# Side-chain swaps in a minibinder against a DUF167-domain-containing protein

The target is a DUF167-domain-containing protein from Exidia glandulosa HHB12029.

Target sequence: MMRSRVAQAARKASAPSATATKLFVHVHPGSSRSALVLDSVVGDGDAGQLNVSARVTARAHDGEANDALRRLVAESLGVSRSRVSILRGEKSRDKIVAVDGMSHDDVVTVLSDT

Starting binder sequence: SEEETREAKRQIREFARPFLEHMREKVRKEKDEGKKKELKRRLREGERLVLIVLRLKAKKLGLSEEDARRAIEEFKRGVEELLKELSQ

Predicted complex (target, then binder):
Amino acid sequence: MMRSRVAQAARKASAPSATATKLFVHVHPGSSRSALVLDSVVGDGDAGQLNVSARVTARAHDGEANDALRRLVAESLGVSRSRVSILRGEKSRDKIVAVDGMSHDDVVTVLSDT
Amino acid sequence: SEEETREAKRQIREFARPFLEHMREKVRKEKDEGKKKELKRRLREGERLVLIVLRLKAKKLGLSEEDARRAIEEFKRGVEELLKELSQ
């Protein structure tokens, strides 16, 4: 009972902003290793804009790089790939990636702890 | 060590710099009172996120609590200056 109320309250308190966080990603395909790095936070948009560099070993084909990016983000943040989607820039190295079920706080905490 | 402390302070400043520079440009250009209110909200939200990162960096880099506090206060002062500009 008490634990259920706490979990329910947490979901209600962080509903819209906690369900999706946007990453502004610059992709470096063909890198020697995979890495996801928080480069900066800027105060644009509804909340702080999270600027991220993604290094993927996949070559610079849209499909391969996009799949590698989604895997890298999911693995780095500890979420399933189904929670990671590319909202914009599928054919560009500059992409907007959405992560469902993580708040901005969660994302910056995880990326700063690695 | 002295070198480790200096490098940690540099990393904190370098992470904070893009946020402050970006927001400074937005504040400088904004003339509409309604948009200033929204910009203040964005500045506070971005500040909160940057502080999470800076505190984790300071801890991971082994800064003393005093050095961490001073580095974080330097960033907060930069934000407060921008907030004061928006309130004028």

All structures and effects on binding described here are computational predictions, not measurements.

## P18K

The first candidate, P18K, is predicted to improve binding over the starting design. In the binder's first helix, Pro18 packs against the target's Ser40, and Lys18 does the same. Elsewhere, the binder's His22 gains a hydrogen bond to target Asp44 and its Lys60 settles against target Thr114, while its Leu49 loses contact with target Gly48. Proline cannot donate a backbone hydrogen bond, so the benefit may come from a more regular helix. The swap is carried forward.

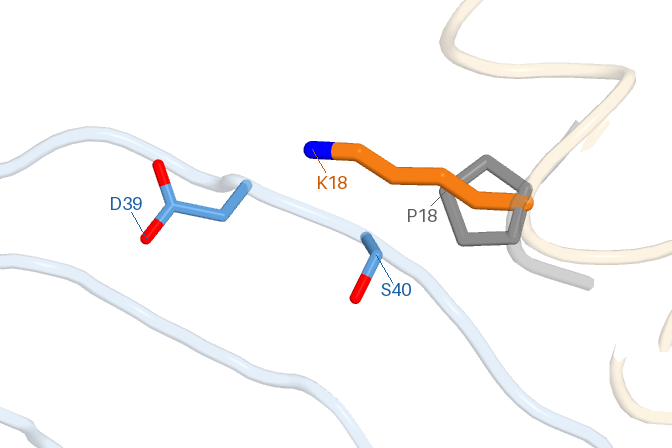
P18K beside target Asp39 and Ser40, with the old side chain in gray, the new one in orange and the target's residues in blue. Each close-up shows one of several predicted models, with close polar atoms joined by dashes; some don't hold up in repeat predictions, and the text doesn't count them.

## F19H

With F19H, the candidate greatly underperforms the best design so far in silico. Phe19, in the first helix, rests on the target's Val42, whereas the histidine variant has no reliable binding pose. A smaller, more polar ring is probably a poor partner for the hydrophobic valine. Phe19 stays.

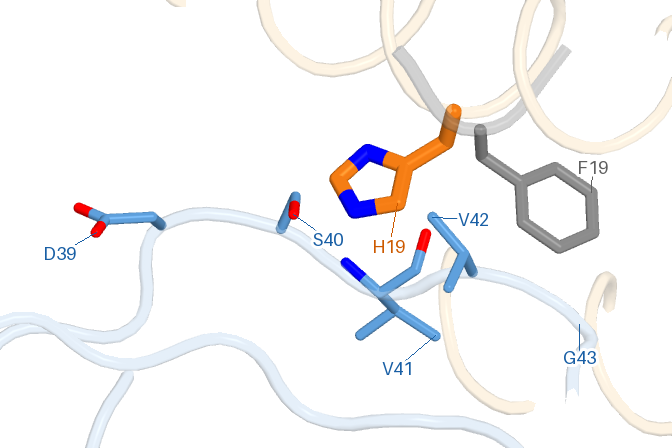
F19H overlaid on the earlier pose, with target Asp39 through Gly43.

## F15Y

F15Y is predicted to impair binding severely. The binder's Phe15 lies across Leu38, Asp39, Ser40 and Val41 of a target strand, and with tyrosine the placement of the binder becomes uncertain. The side chains differ only by a hydroxyl, which suggests that the site lacks either room or a hydrogen-bonding partner for it. The swap is dropped.

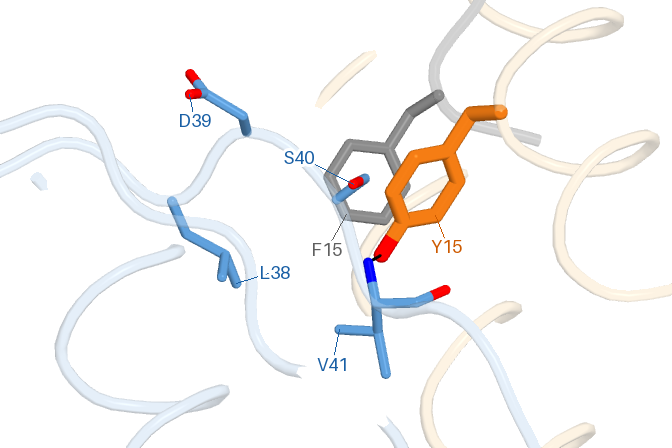
F15Y with target Leu38, Asp39, Ser40 and Val41.

## F19L + E45D

The pair F19L + E45D underperforms by a wide margin in silico and is discarded. Leucine takes away the aromatic ring that covers target Val42. Aspartate shortens Glu45, a second-helix residue that packs on target Ala47, but keeps its negative charge, which in the best design so far lies near the like-charged target Asp105. No dependable pose emerges, and either swap could be responsible.

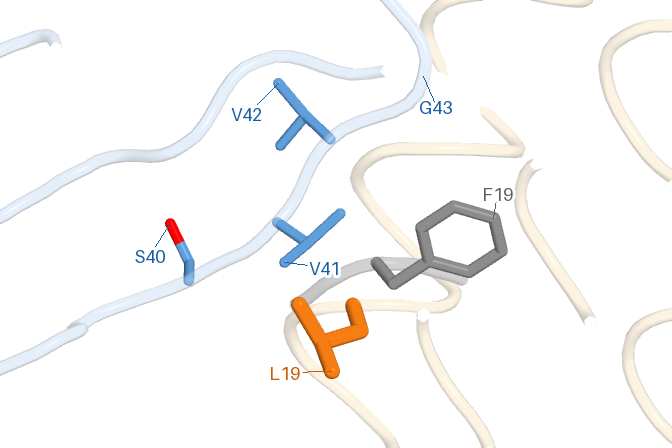
F19L overlaid on the earlier pose, with target Ser40 through Gly43.

## L56S

Predicted binding is impaired by L56S. Leu56, in the binder's second helix, packs against Thr109 and Ser112 on a target helix. Serine still touches Ser112 and adds a hydrogen bond to target Asp113, but no longer reaches Thr109. The new polar contact apparently does not make up for the lost nonpolar packing, and the swap is not kept.

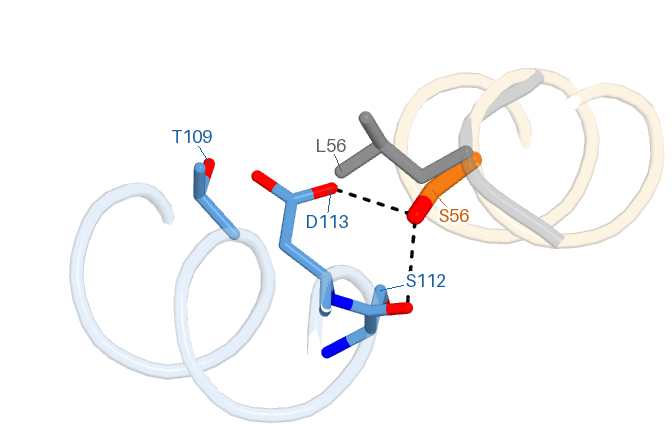
L56S with target Thr109, Ser112 and Asp113.

## R42A + A71L

Combining R42A + A71L gives a candidate that underperforms in silico. The binder's Arg42, in the second helix, hydrogen-bonds to the backbone of Gly45 in a target loop. The variant adopts a different pose, with Ala42 against target Asp113. Binder position 71, in the third helix, has no consistent target contact as either alanine or leucine. Losing the link to the loop may let the binder move, although an indirect effect of Leu71 cannot be excluded. Both swaps are set aside.

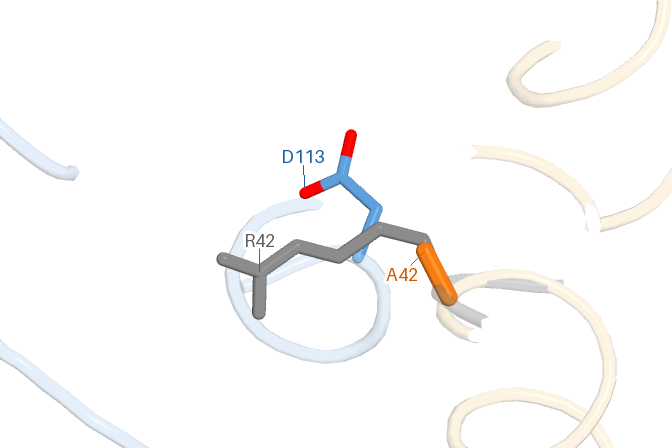
R42A with target Asp113, the old binder overlaid on the new pose.

## E45G

Introduced alone into the best design so far, E45G is predicted to impair binding sharply. Glycine removes the negative charge near target Asp105, but also the side chain that packs on target Ala47, and the variant has no trustworthy pose. Lost packing or added helix flexibility may matter in this particular sequence, though the contacts do not settle the cause. This candidate is not carried forward.

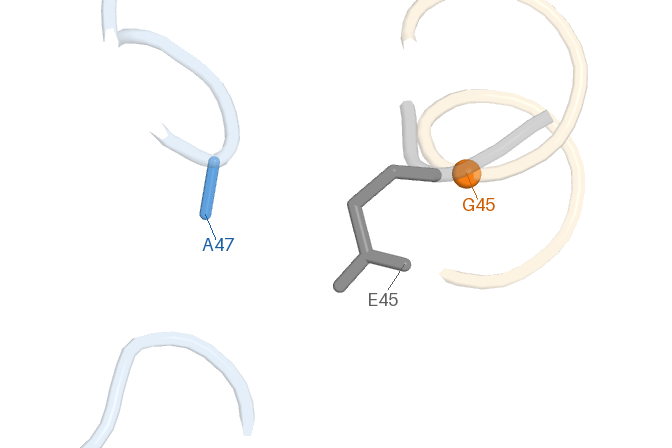
E45G overlaid on the earlier pose, with target Ala47.

## F19K + L56I

A large predicted impairment of binding follows F19K + L56I. Lysine puts a charge where the binder's Phe19 covers target Val42. Isoleucine keeps binder position 56 hydrophobic, with different branching where leucine meets target Thr109 and Ser112. The lysine is the more drastic change and the likelier cause, but the pose is unresolved and the swaps are not separated. Neither is retained.

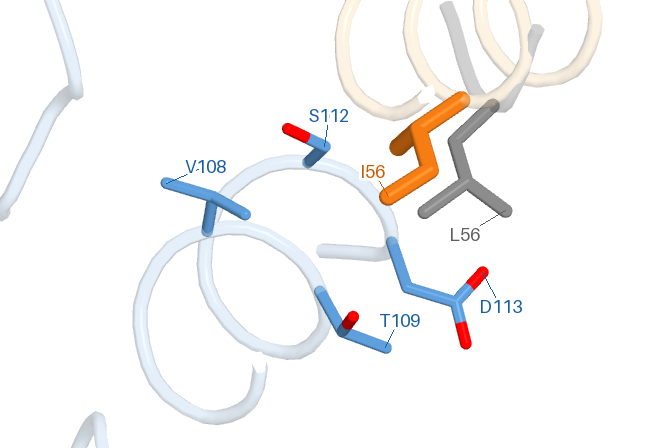
L56I overlaid on the earlier pose, with target Val108, Thr109, Ser112 and Asp113.

## K26R + L56Y

The candidate carrying K26R + L56Y heavily underperforms in silico. Lys26, in the first helix, forms a salt bridge with target Asp44, which arginine could in principle preserve. Tyrosine is considerably bulkier than the leucine facing target Thr109 and Ser112. Crowding there is plausible, but without a credible pose it remains a conjecture. The best design so far is unchanged.

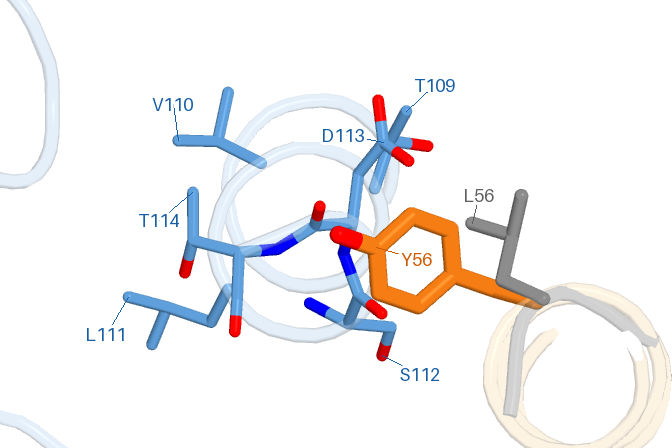
L56Y overlaid on the earlier pose, with target Thr109 through Thr114.

## F19W + I52S

F19W + I52S is predicted to impair binding greatly, and the pair is rejected. Tryptophan enlarges the ring over target Val42, while serine replaces Ile52, which packs from the second helix onto target Asp105 and Val108. The binder no longer docks convincingly. It may be crowded against the strand, short of hydrophobic surface against the helix, or both.

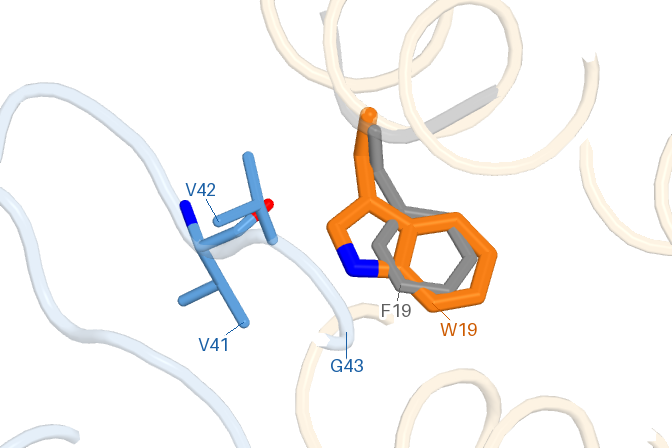
F19W overlaid on the earlier pose, with target Val41, Val42 and Gly43.

## E45W + V53S

In silico, E45W + V53S underperforms badly. Tryptophan brings a large ring to where the binder's Glu45 meets target Ala47. Serine replaces Val53, a second-helix residue that makes a valine-to-valine contact with target Val108 and whose nonpolar surface a hydroxyl would poorly reproduce. With no well-defined pose, the loss cannot be assigned to either swap, and both are dropped.

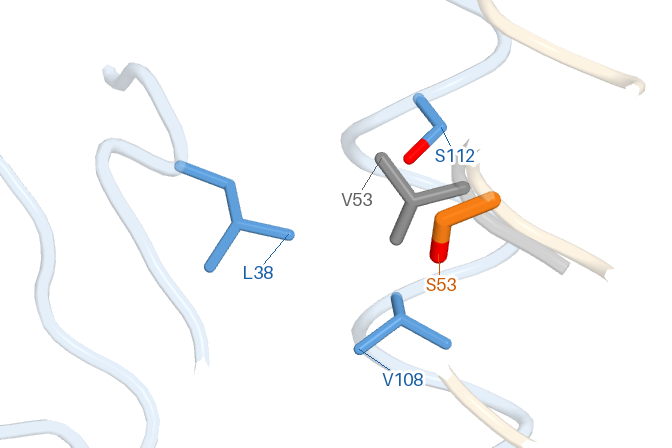
V53S overlaid on the earlier pose, with target Leu38, Val108 and Ser112.

## R42Y + V53A

For R42Y + V53A, the prediction is a severe impairment of binding. A rigid aromatic ring replaces the arginine that hydrogen-bonds to the backbone of target Gly45, and alanine trims the valine resting on target Val108. The variant's orientation is uncertain, and it is not kept. A second loss involving binder Val53 hints that its hydrophobic bulk matters, although each time another swap accompanies it.

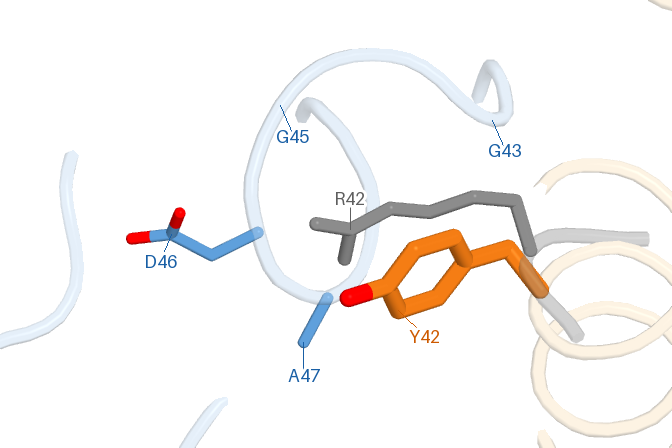
R42Y overlaid on the earlier pose, with target Gly43, Gly45, Asp46 and Ala47.

## V50A + I52R

The swaps V50A + I52R produce a candidate that greatly underperforms in silico. In the binder's second helix, Val50 packs on target Val41, and Ile52 on target Asp105 and Val108. Arginine might pair with the aspartate, but no reliable pose supports this. Thinning one hydrophobic contact while placing a charge at another probably costs too much, and the earlier residues stay.

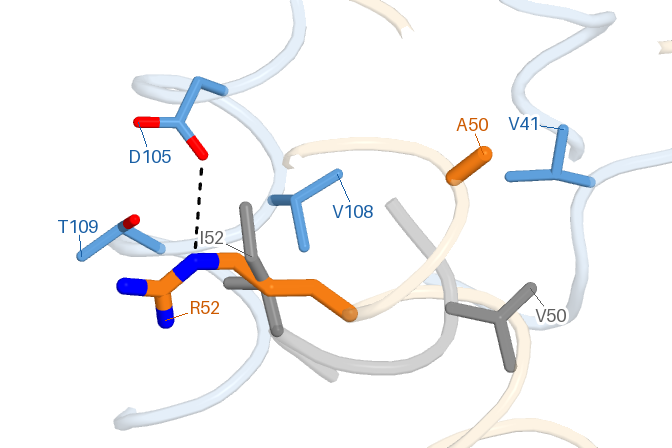
V50A + I52R with target Val41, Asp105, Val108 and Thr109.

## V50M + I52H

At the same binder positions, V50M + I52H is also predicted to impair binding severely. Methionine is hydrophobic but longer than the valine facing target Val41, and histidine presents a flat, polar ring where isoleucine meets target Asp105 and Val108. The complex is again poorly defined, and the pair is discarded. Compact aliphatic side chains seem to suit these sites, though neither position is varied alone.

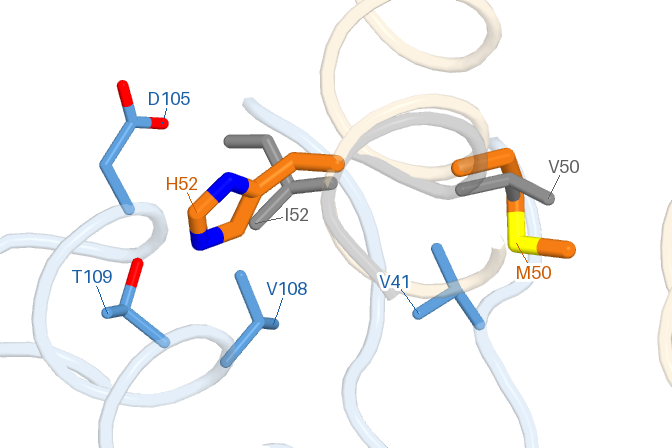
V50M + I52H overlaid on the earlier pose, with target Val41, Asp105, Val108 and Thr109.

## F19L + L49Y

Against the best design so far, F19L + L49Y underperforms steeply in silico and is set aside. The binder's Leu49, in the second helix, spans Val41 on the target strand and His104 and Asp105 on the target helix, a space that tyrosine may overfill. However, F19L again removes the ring over target Val42, so the lack of a dependable pose cannot be attributed to tyrosine alone.

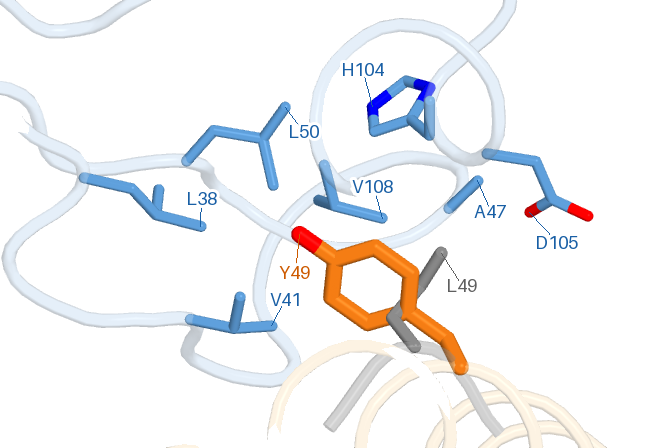
L49Y overlaid on the earlier pose, with target Leu38, Val41, Ala47, His104, Asp105 and Val108 among the residues drawn.

## R28K + R42S

R28K + R42S outperforms the best design so far in silico. Position 28, in the binder's first helix, has no lasting target contact before or after. The binder's Ser42 keeps arginine's hydrogen bond to the backbone of target Gly45 and also packs on target Gly43 and Asp44.

The first helix changes its contacts too. Binder Phe19 gains target Val41, and binder Met23 gains target Val42. Binder Lys26 trades its salt bridge with target Asp44 for a hydrogen bond to the backbone of target Gly43, and binder His22 loses its hydrogen bond to Asp44. A small polar residue may let the loop nestle closer while preserving a bond that alanine's side chain cannot make, although R42S is not tested alone. Both swaps are carried forward.

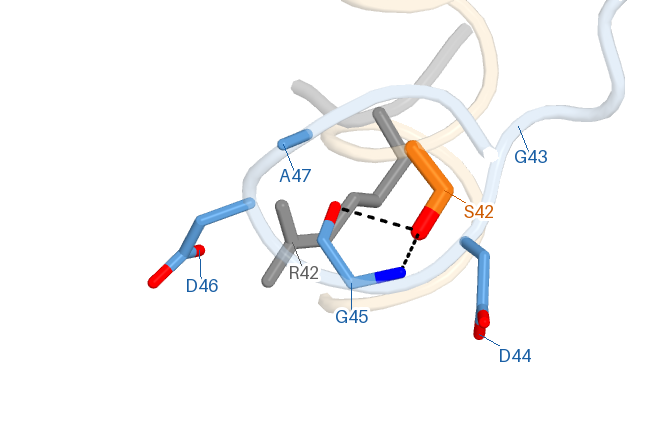
R42S with target Gly43, Asp44, Gly45, Asp46 and Ala47.

## F15A + R41K

With F15A + R41K, binding is predicted to be greatly impaired. Alanine removes the ring lying along target Leu38 to Val41. Lysine keeps the charge with which Arg41, in the binder's second helix, forms a salt bridge to target Asp46. No convincing pose results. The lost ring is the likelier cause, given the earlier sensitivity to F15Y, and neither swap is adopted.

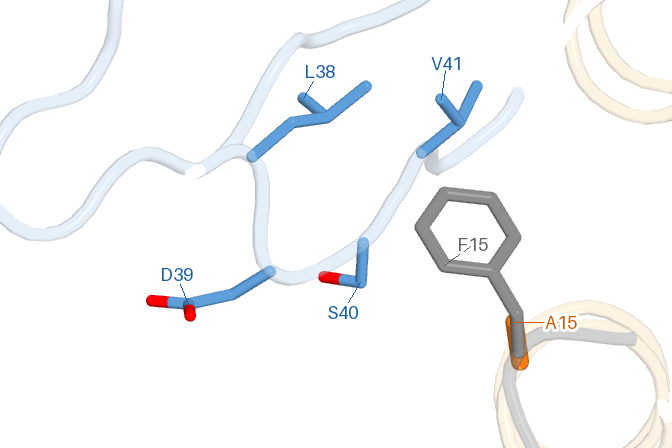
F15A overlaid on the earlier pose, with target Leu38 through Val41.

## E45G + L56V

The combination E45G + L56V is predicted to improve binding. The binder's Glu45 by now packs on target Asp46, and its glycine replacement only grazes target Asp46 and Ala47. The neighboring binder residue, Gly46, gains a backbone-to-backbone hydrogen bond with Ala47, and binder Leu49 now packs on that alanine too. Further along, Val56 keeps leucine's contacts with target Thr109 and Ser112 and adds Asp113, while binder Ile52 reaches Thr109.

Smaller side chains may allow the second helix to sit closer to the target. Because E45G alone was predicted to impair binding sharply in an earlier design, its effect appears to depend on context, perhaps on Val56 or Ser42 in the binder. The credit cannot be divided, and both swaps are kept.

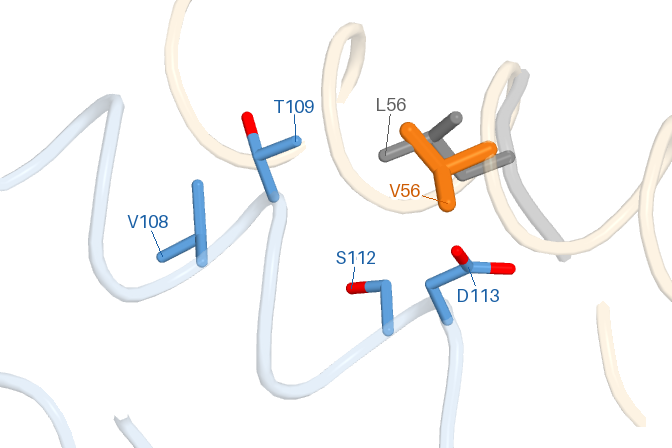
L56V with target Val108, Thr109, Ser112 and Asp113.

## F15A + K60W

The candidate with F15A + K60W underperforms by a large margin in silico and is dropped. Alanine again strips the ring from the target strand. Tryptophan replaces Lys60, which extends from the second helix to pack on target Asp113 and Thr114 and hydrogen-bond to the Asp113 backbone. It also removes a positive charge beside this acidic end of the target. The binder has no reliable placement, and either swap could explain that.

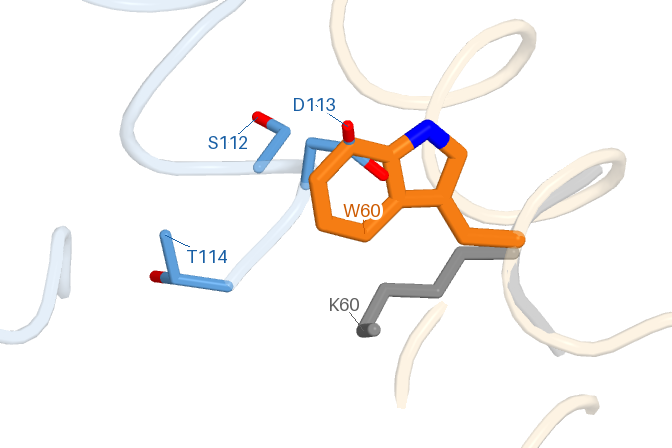
K60W overlaid on the earlier pose, with target Ser112, Asp113 and Thr114.

## The resulting design and what the target favors

The best design overall carries P18K + R28K + R42S + E45G + L56V. It greatly outperforms the starting design in silico, and its interface is predicted with confidence.

Final binder sequence: SEEETREAKRQIREFARKFLEHMREKVKKEKDEGKKKELKRSLRGGERLVLIVLRVKAKKLGLSEEDARRAIEEFKRGVEELLKELSQ

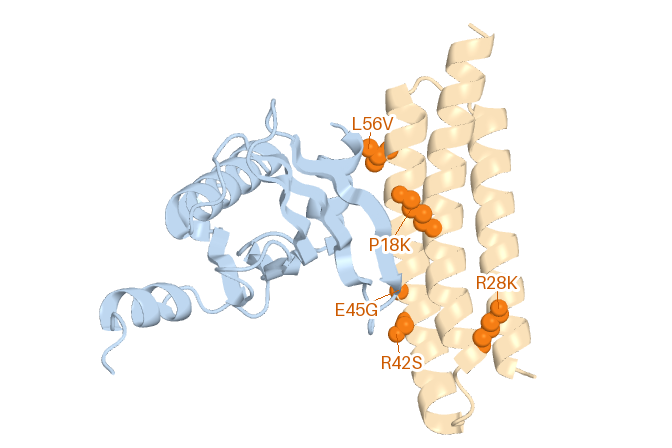
The whole final complex, with the target in pale blue, the binder in pale orange and side chains that differ from the start as orange spheres.

The predictions favor hydrophobic side chains of closely matched size against the target's strand and helix. On the strand from Leu38 to Val42, this means phenylalanine at binder positions 15 and 19, supported by Met23 and Val50, with lysine preferred to proline at position 18. On the target helix from His104 to Asp113, it means the binder's aliphatic Leu49, Ile52, Val53 and Val56, although the evidence for these particular residues comes largely from paired swaps.

Against the target loop from Asp44 to Ala47, the predictions favor small residues and hydrogen bonds to the backbone, supplied by binder Ser42 and Gly46. Glycine at binder position 45 is favored only in the final combination. Positive side chains complete the interface: binder Arg41 pairs with target Asp46, Arg48 pairs with Asp105, and Lys26 and Lys60 bond to the backbones of target Gly43 and Asp113, respectively.

The predictions argue against replacing either phenylalanine, since even an added hydroxyl at position 15 is poorly tolerated. They also disfavor exchanging nonpolar packing for a polar contact at position 56 and, less certainly, introducing polar or bulky aromatic side chains among the aliphatic residues of the second helix.